User: The target is a DUF1987 domain-containing protein from Acanthopleuribacteraceae.

Target sequence: MQKLELAKTVDTPQVSFDPTNGQFHVEGESYPENALDFYGPVFESLNQYIEMTNGPITAHFKLSYFNSSSSKCLLDIFDILEAFHSVGGKVTVNWYYQVEDEDIKESGEDFADDLSLNFSLVSFE

Starting minibinder: MSMREKKRLARNILGTLMLEAQNLERIYKKDPEAADKLKNIIKEQAKETKKYIEKEGIVSPMIAQMLIDVKEELEKYEKKKKKSKKKGGKKQ

Predicted structure:
């Protein structure tokens, strides 16, 4: 199973998923022209790893901005992770927010409310 | 339903509408009539969601922006559709 590597662009975040250790990272700003085109490979990589490896996933979200369509894709990612957790999968989500960024913090709280998996809100300067 | 739950519902609906709206151009290339039908459905669902937001007293800058974003995406579709028709192609 190949590592997923999507480089940061002006309107899309950096995304990486390492299937050797289950580390998943999404960092930057997200307002792609077509969110499904951008996030489709991300969904595929997570689903393939869950099916083939069934290993732990540690997810890190460090977003400073995301638009409406990205928000829906993030919900879809969390649905994948929650479904894995519900059948015994080992999942941890870390949601990073700058201390002053109440909008990103509140978004993380809203996402966490729907989930039973281990979801941590992590402030940084 | 709590206010948090109402906001979550509105956000999920508007996010889904935005994803569908972003896909309209691709659908149009295969089936223009289906794309226009879907565009009208998205528009009506955004109206109903706006009514729901107003009725339930939902106050959220994020949700307000999501409503604007859906509207703008539908307008973008219409502009691109008009541009395609301007080329004027020979009927096959």
């Amino acid at each position: 199973m190949q590592k997923l590597e999507l480089a940061k662009t002006v309107d899309t975040p950096q995304v990486s998923f390492d299937p050797t250790n289950g580390q998943f990272h999404v960092e930057g700003e997200s307002y792609p022209e077509n969110a499904l085109d951008f996030y489709g490979p991300v969904f595929e990589s997570l689903n393939q790893y869950i099916e083939m490896t069934n290993g732990p996933i540690t997810a890190h979200f460090k977003l400073s901005y995301f638009n409406s369509s990205s928000s829906k894709c993030l919900l879809d990612i969390f649905d994948i992770l929650e479904a894995f957790h519900s059948v015994g999968g080992k999942v941890t989500v870390n949601w990073y927010y700058q201390v002053e960024d109440e909008d990103i913090k509140e978004s993380g709280e809203d996402f966490a409310d729907d989930l039973s998996l281990n979801f941590s809100l992590v402030s940084f300067e | 339903m709590s206010m948090r739950e109402k906001k979550r519902l509105a956000r999920n609906i508007l996010g889904t509408l935005m994803l569908e709206a972003q896909n309209l151009e691709r659908i149009y290339k295969k089936d223009p009539e289906a794309a226009d039908k879907l565009k009208n459905i998205i528009k009506e669902q955004a109206k109903e969601t706006k009514k729901y937001i107003e009725k339930e007293g939902i106050v959220s800058p994020m949700i307000a922006q999501m409503l604007i974003d859906v509207k703008e995406e539908l307008e973008k579709y219409e502009k691109k559709k008009k541009k395609s028709k301007k080329k004027g192609g020979k009927k096959q």

Expert: All structures and outcomes here come from prediction rather than measurement, and real binding may differ.

User: Does the binder substitution Asp69Tyr leave the target bound more firmly?

Expert: No, it is predicted to bind far less firmly. Asp69, on the binder's third helix, hydrogen-bonds to target Ser68. With tyrosine, no reliable complex emerges, perhaps because the ring cannot reproduce that short polar link.

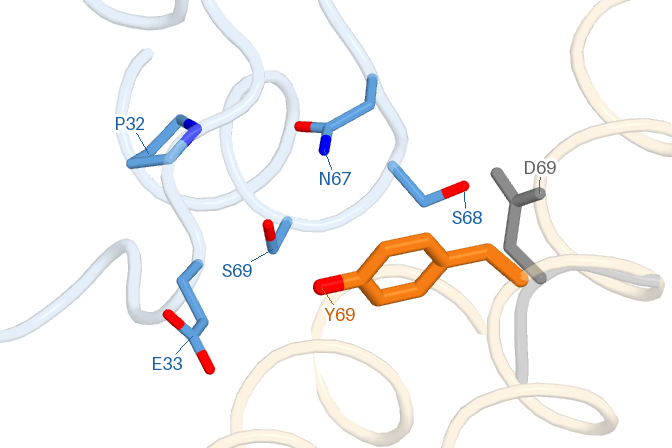
Asp69Tyr overlaid on the earlier pose near target Ser68, with the old side chain gray, the new orange and target residues blue. Dashes in these pictures mark polar contacts in a single prediction; the text follows the consensus of the predictions, so the two can differ.

User: Is Asn12Phe with Leu19Gln a gain or a loss?

Expert: A large predicted loss, with no dependable pose. On the binder's first helix, Asn12 only grazes target Lys72, while Leu19 nestles against target Leu36, Ser69, Lys72 and Cys73. Making that hydrophobic contact polar could be costly, but either substitution may be responsible.

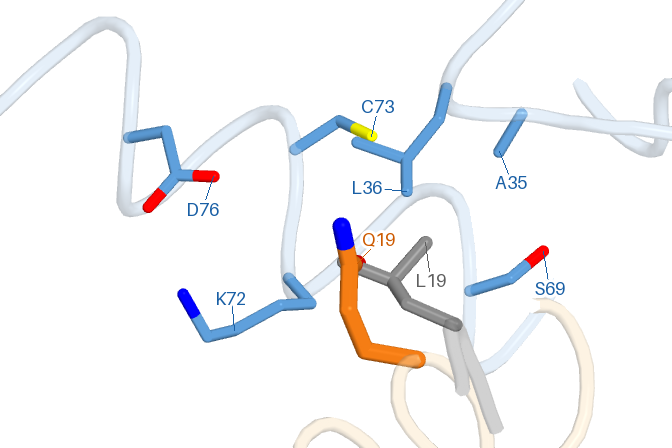
Leu19Gln beside target Leu36, Ser69, Lys72 and Cys73.

User: Assess whether Thr16Pro with Asp69Met damages binding.

Expert: It does; predicted binding suffers badly, and the binder's placement becomes uncertain. Thr16 hardly reaches target Lys72, but proline may distort the first helix. Methionine also cannot replace Asp69's hydrogen bond to target Ser68.

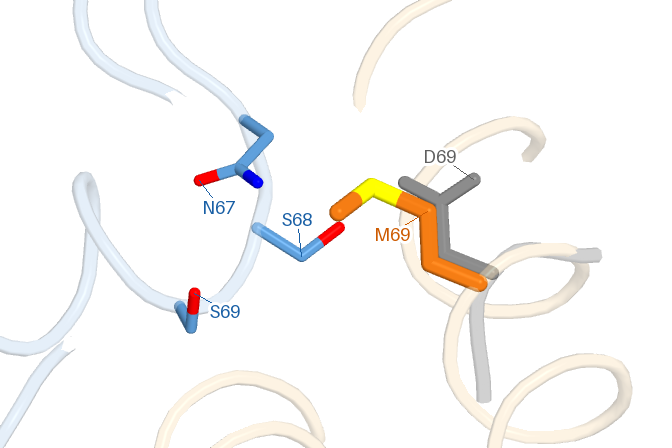
Asp69Met overlaid on the earlier pose near target Ser68.

User: Will Gln22Glu with Asn23Gln engage the target more strongly?

Expert: Yes, in the prediction, and this becomes the running best. Glu22 keeps Gln22's hydrogen bonds to target Ser69 and the Ala35 backbone, but drops those to the Pro32 and Glu33 backbones. The longer Gln23 hydrogen-bonds to target Asn34, which Asn23 only brushed. That reach may help, though this trial cannot divide the credit.

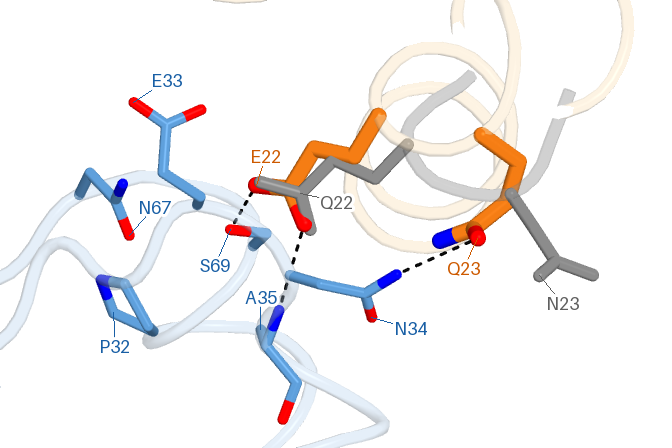
Gln22Glu and Asn23Gln beside target Asn34, Ala35 and Ser69.

User: Do Asn12Glu and Glu33Lys give a firmer hold than the running best?

Expert: No, the modelled hold is about as firm, so neither is kept. Glu12 rests against target Leu75 where Asn12 skimmed Lys72. Binder position 33, on the second helix, makes no lasting contact with either charge.

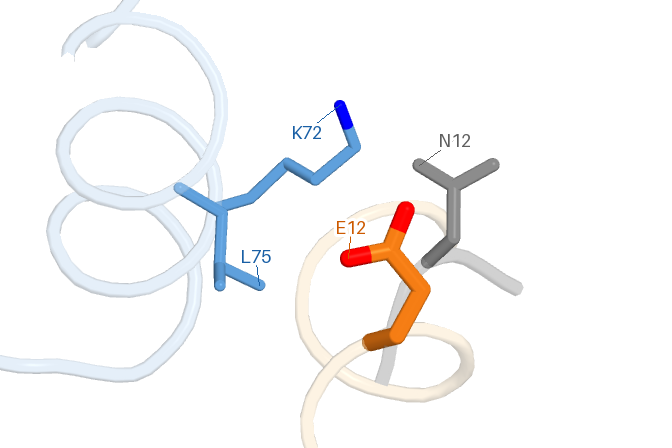
Asn12Glu near target Lys72 and Leu75.

User: Is Leu19Gln alone a gain or a loss?

Expert: A predicted loss. Glutamine still lies against target Leu36, Ser69 and Lys72, and adds a hydrogen bond to Ser69's backbone. However, binder Glu22 loses its bond to target Ala35, and binder Arg26 its salt bridge to target Asp37. Leucine's hydrophobic fit probably seats this stretch of helix better.

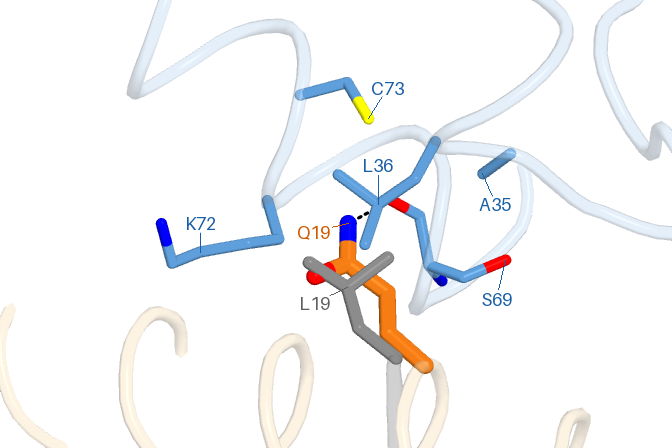
Leu19Gln against target Leu36, Ser69 and Lys72.

User: Does Gln23Ser damage binding?

Expert: It does; computed binding suffers. Serine seems too short to reach target Asn34. Binder Glu22 and Arg26 also lose their links to target Ala35 and Asp37, and binder Met66 leaves target Ser68.

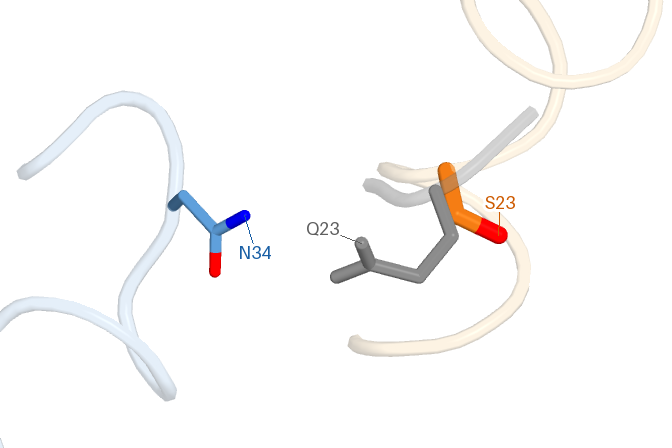
Gln23Ser near target Asn34.

User: Will Glu22Ser with Arg26Lys strengthen engagement?

Expert: No, it is expected to weaken. Ser22 merely grazes target Glu33, giving up the bonds to Ala35 and Ser69. Lys26 stays positive but misses the bridge to target Asp37. Either loss could matter.

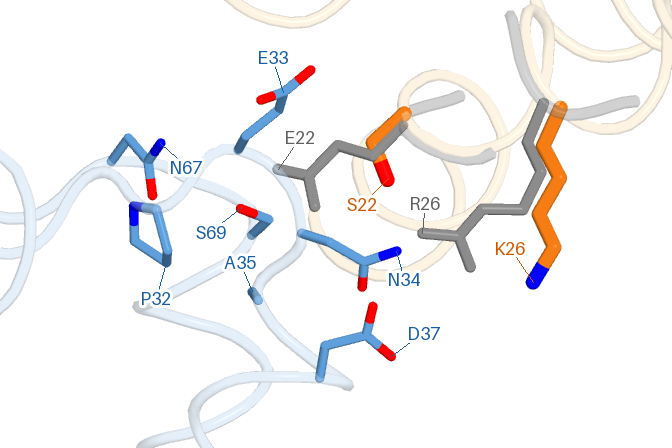
Glu22Ser and Arg26Lys near target Ala35, Asp37 and Ser69.

User: Do Glu22Pro and Asp69Asn bind the target more firmly?

Expert: No, far less firmly by prediction, with no trustworthy pose. Proline cannot make Glu22's side-chain hydrogen bonds and may bend the helix, while asparagine removes the charge facing target Ser68. Their effects cannot be separated.

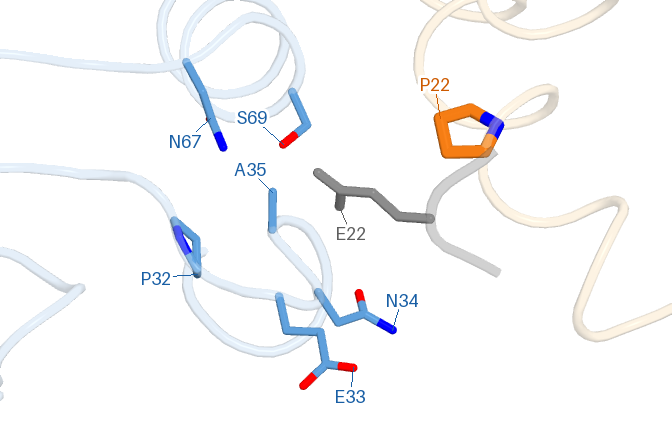
Glu22Pro near target Ala35 and Ser69.

User: Is Glu22Arg with Pro61Met a gain or a loss?

Expert: A modelled loss, despite new contacts. Arg22 trades target Ala35 and Ser69 for a salt bridge and backbone hydrogen bond with target Glu33. On the third helix, Met61 reaches target Asp103 and Glu106, where proline had no steady partner. But binder Gln23 and Arg26 lose target Asn34 and Asp37, which may outweigh these additions.

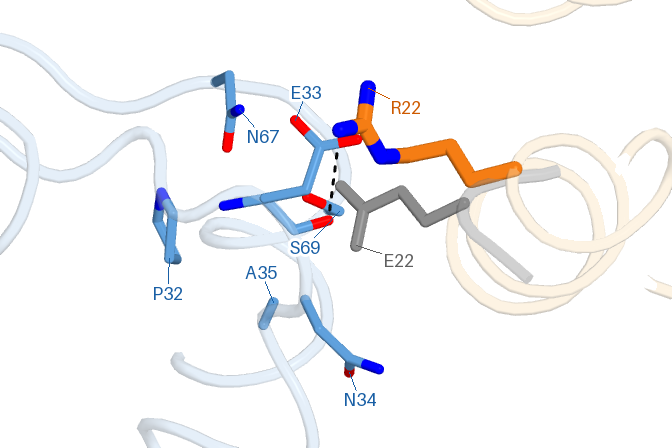
Glu22Arg beside target Glu33, Ala35 and Ser69.

User: Assess whether Gln23Tyr harms binding.

Expert: It does; predicted binding declines. Tyrosine only skims target Asn34, Leu36 and Asp37, without the hydrogen bond to Asn34. Together with the serine result, this suggests glutamine's reach and flexible amide suit the spot.

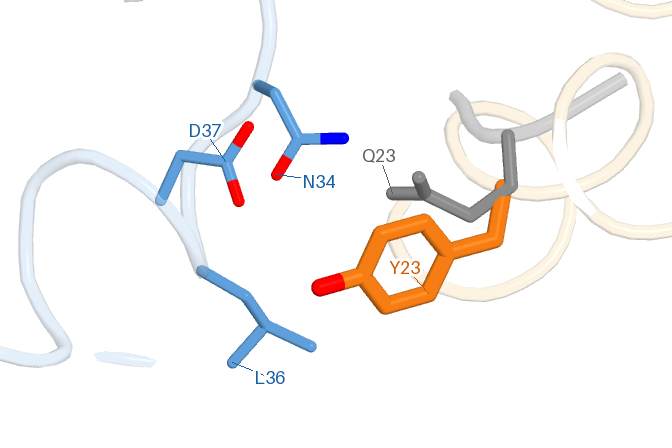
Gln23Tyr near target Asn34, Leu36 and Asp37.

User: Will Glu22Tyr engage the target more strongly?

Expert: No, much less strongly in the prediction, which finds no convincing arrangement. A rigid ring probably cannot fit where glutamate bonds to target Ala35 and Ser69.

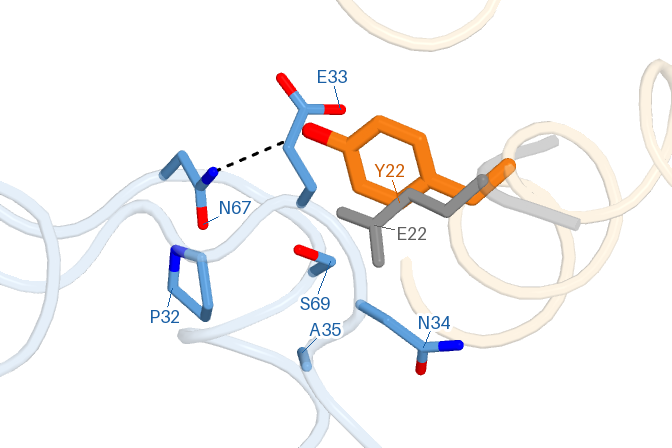
Glu22Tyr near target Ala35 and Ser69.

User: Does Glu22Ser with Ala64Val give a firmer grip?

Expert: No, the expected grip is weaker. Ser22 holds no steady contact, and binder Gln23 loses target Asn34. Binder position 64 stays off the interface either way. Both Ser22 variants fall behind, which points to serine's short reach, though neither isolates it.

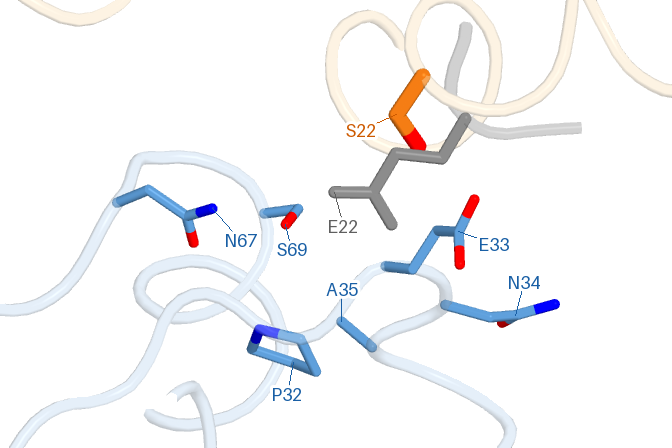
Glu22Ser near target Asn34, Ala35 and Ser69.

User: Is Met18Ala a gain or a loss?

Expert: A large predicted gain, making this the running best. Alanine touches target Ser68 and Ser69 just as methionine did, while neighboring binder Leu19 gains packing against target Ala35 and Cys73. The smaller side chain plausibly lets the first helix settle closer.

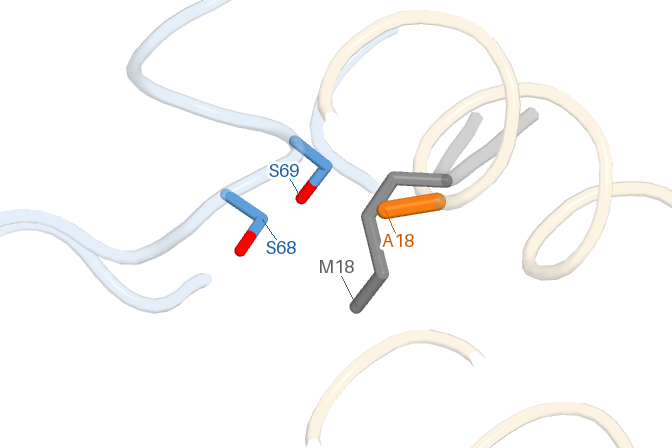
Met18Ala against target Ser68 and Ser69.

User: Does Met66Leu damage binding?

Expert: It does; modelled binding suffers greatly. Leucine still touches target Ser68, but binder Asp69 loses its hydrogen bond to that serine. The branched side chain may shift the third helix, and a new contact between binder Met62 and target Asp110 does not compensate.

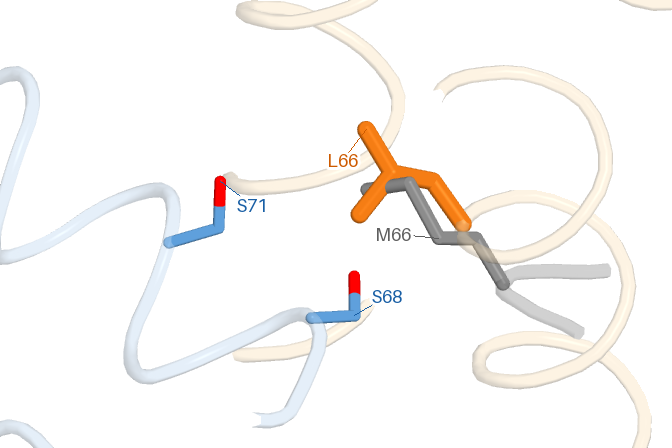
Met66Leu near target Ser68 and Ser71.

User: Will Arg4Lys strengthen engagement?

Expert: No, predicted strength is about the same, so arginine stays. At the start of the first helix, Arg4 forms salt bridges with target Asp110 and Asp113 and bonds to the Glu109 backbone. Lysine keeps only the Asp113 bridge, suggesting the others are dispensable.

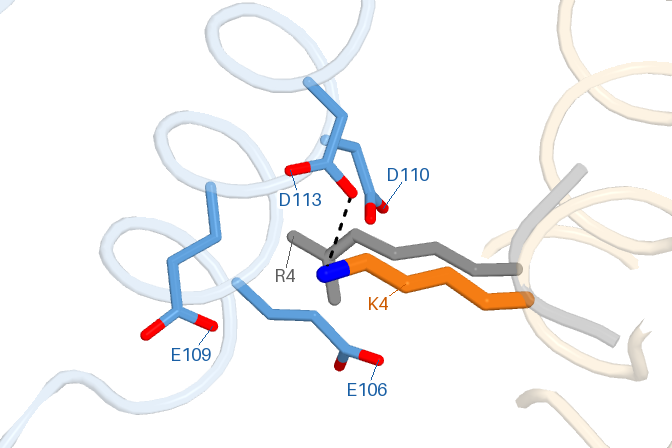
Arg4Lys near target Glu109, Asp110 and Asp113.

User: Do Arg4Lys and Arg11Leu together bind more firmly?

Expert: No, about as firmly by prediction, and the running best stands. Lys4 only rests on target Asp113, and Leu11 loses Arg11's bridge to target Asp110. Binder Lys7 takes over that bridge, while binder Arg8 switches from target Asp114 to Asp79. These charges seem able to swap partners. Binder Leu19 also loses target Ala35 and Cys73 without evident cost, so those contacts may not fully explain alanine's benefit at 18.

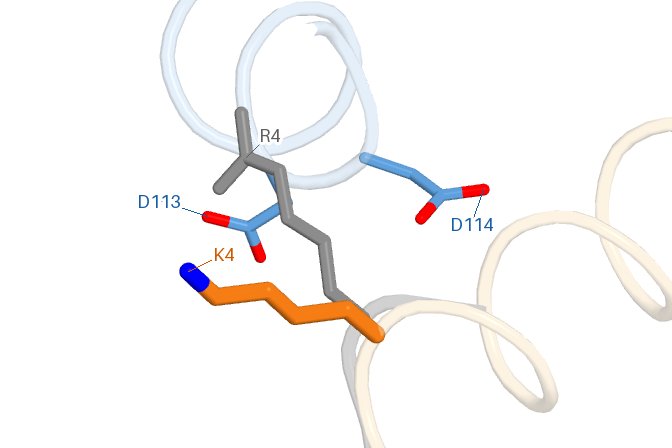
Arg4Lys near target Asp113 and Asp114, with the old binder overlaid on the new pose.

User: Is Asn12Val with Lys80Glu a gain or a loss?

Expert: Seemingly neither; a predicted wash, so they are not kept. Val12 leans on target Leu75, which asparagine only brushed, while binder position 80 has no lasting contact before or after.

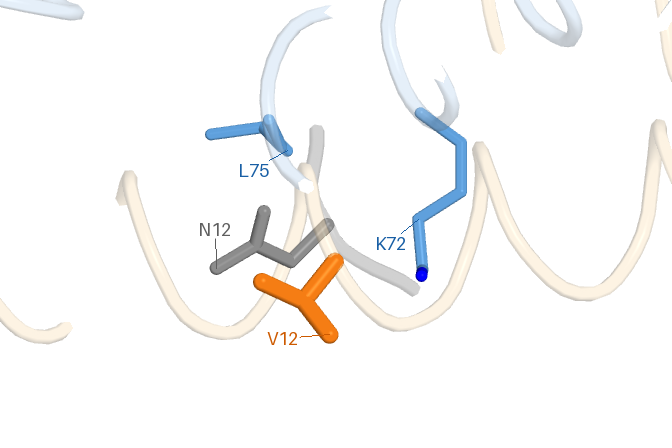
Asn12Val near target Lys72 and Leu75.

User: Does Lys80Glu alone damage binding?

Expert: It doesn't; computed binding is stable, and the running best is unchanged. Lys80 bridged to target Glu33 in the starting design but no longer does, which probably explains why reversing its charge matters little.

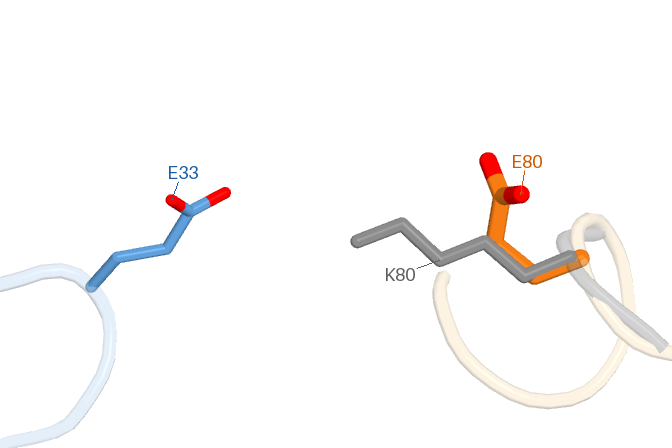
Lys80Glu and target Glu33.

User: Which design is best overall, and what does this target want?

Expert: The best carries Met18Ala, Gln22Glu and Asn23Gln. It has a confidently modelled interface and is predicted to bind far better than the start.

Final sequence: MSMREKKRLARNILGTLALEAEQLERIYKKDPEAADKLKNIIKEQAKETKKYIEKEGIVSPMIAQMLIDVKEELEKYEKKKKKSKKKGGKKQ

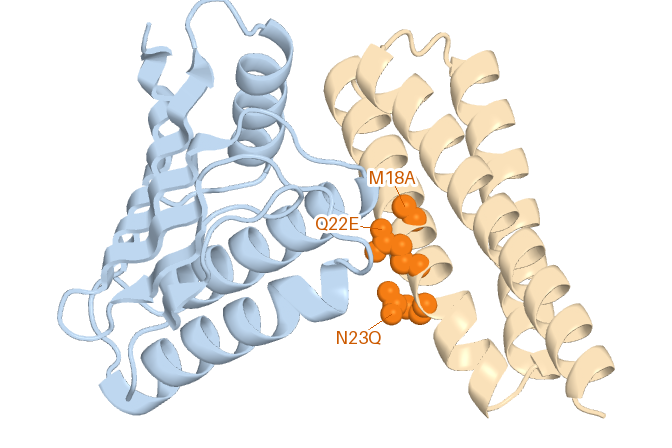
The final complex, with the target pale blue, the binder pale orange and the changed side chains as orange spheres.

The predictions favor a close fit along the binder's first helix: small Ala18 against target Ser68 and Ser69, and hydrophobic Leu19 against target Leu36, Lys72 and Cys73. Beside them, Glu22 bonds to target Ala35 and Ser69, Gln23 reaches target Asn34, and Arg26 pairs with target Asp37. On the third helix, they favor keeping Met66 and Asp69 against target Ser68.

Positive residues at binder positions 4, 8 and 11 suit the target's acidic Asp110, Asp113 and Asp114, though individual pairings appear flexible. Binder position 12 tolerates glutamate or valine, and positions 33 and 80 tolerate charge reversal.

The predictions argue against bulk at 18, glutamine at 19, tyrosine at 22, 23 or 69, serine at 23 and leucine at 66. Serine or arginine at 22 and prolines within the first helix also look unfavorable, though these appear only alongside other substitutions.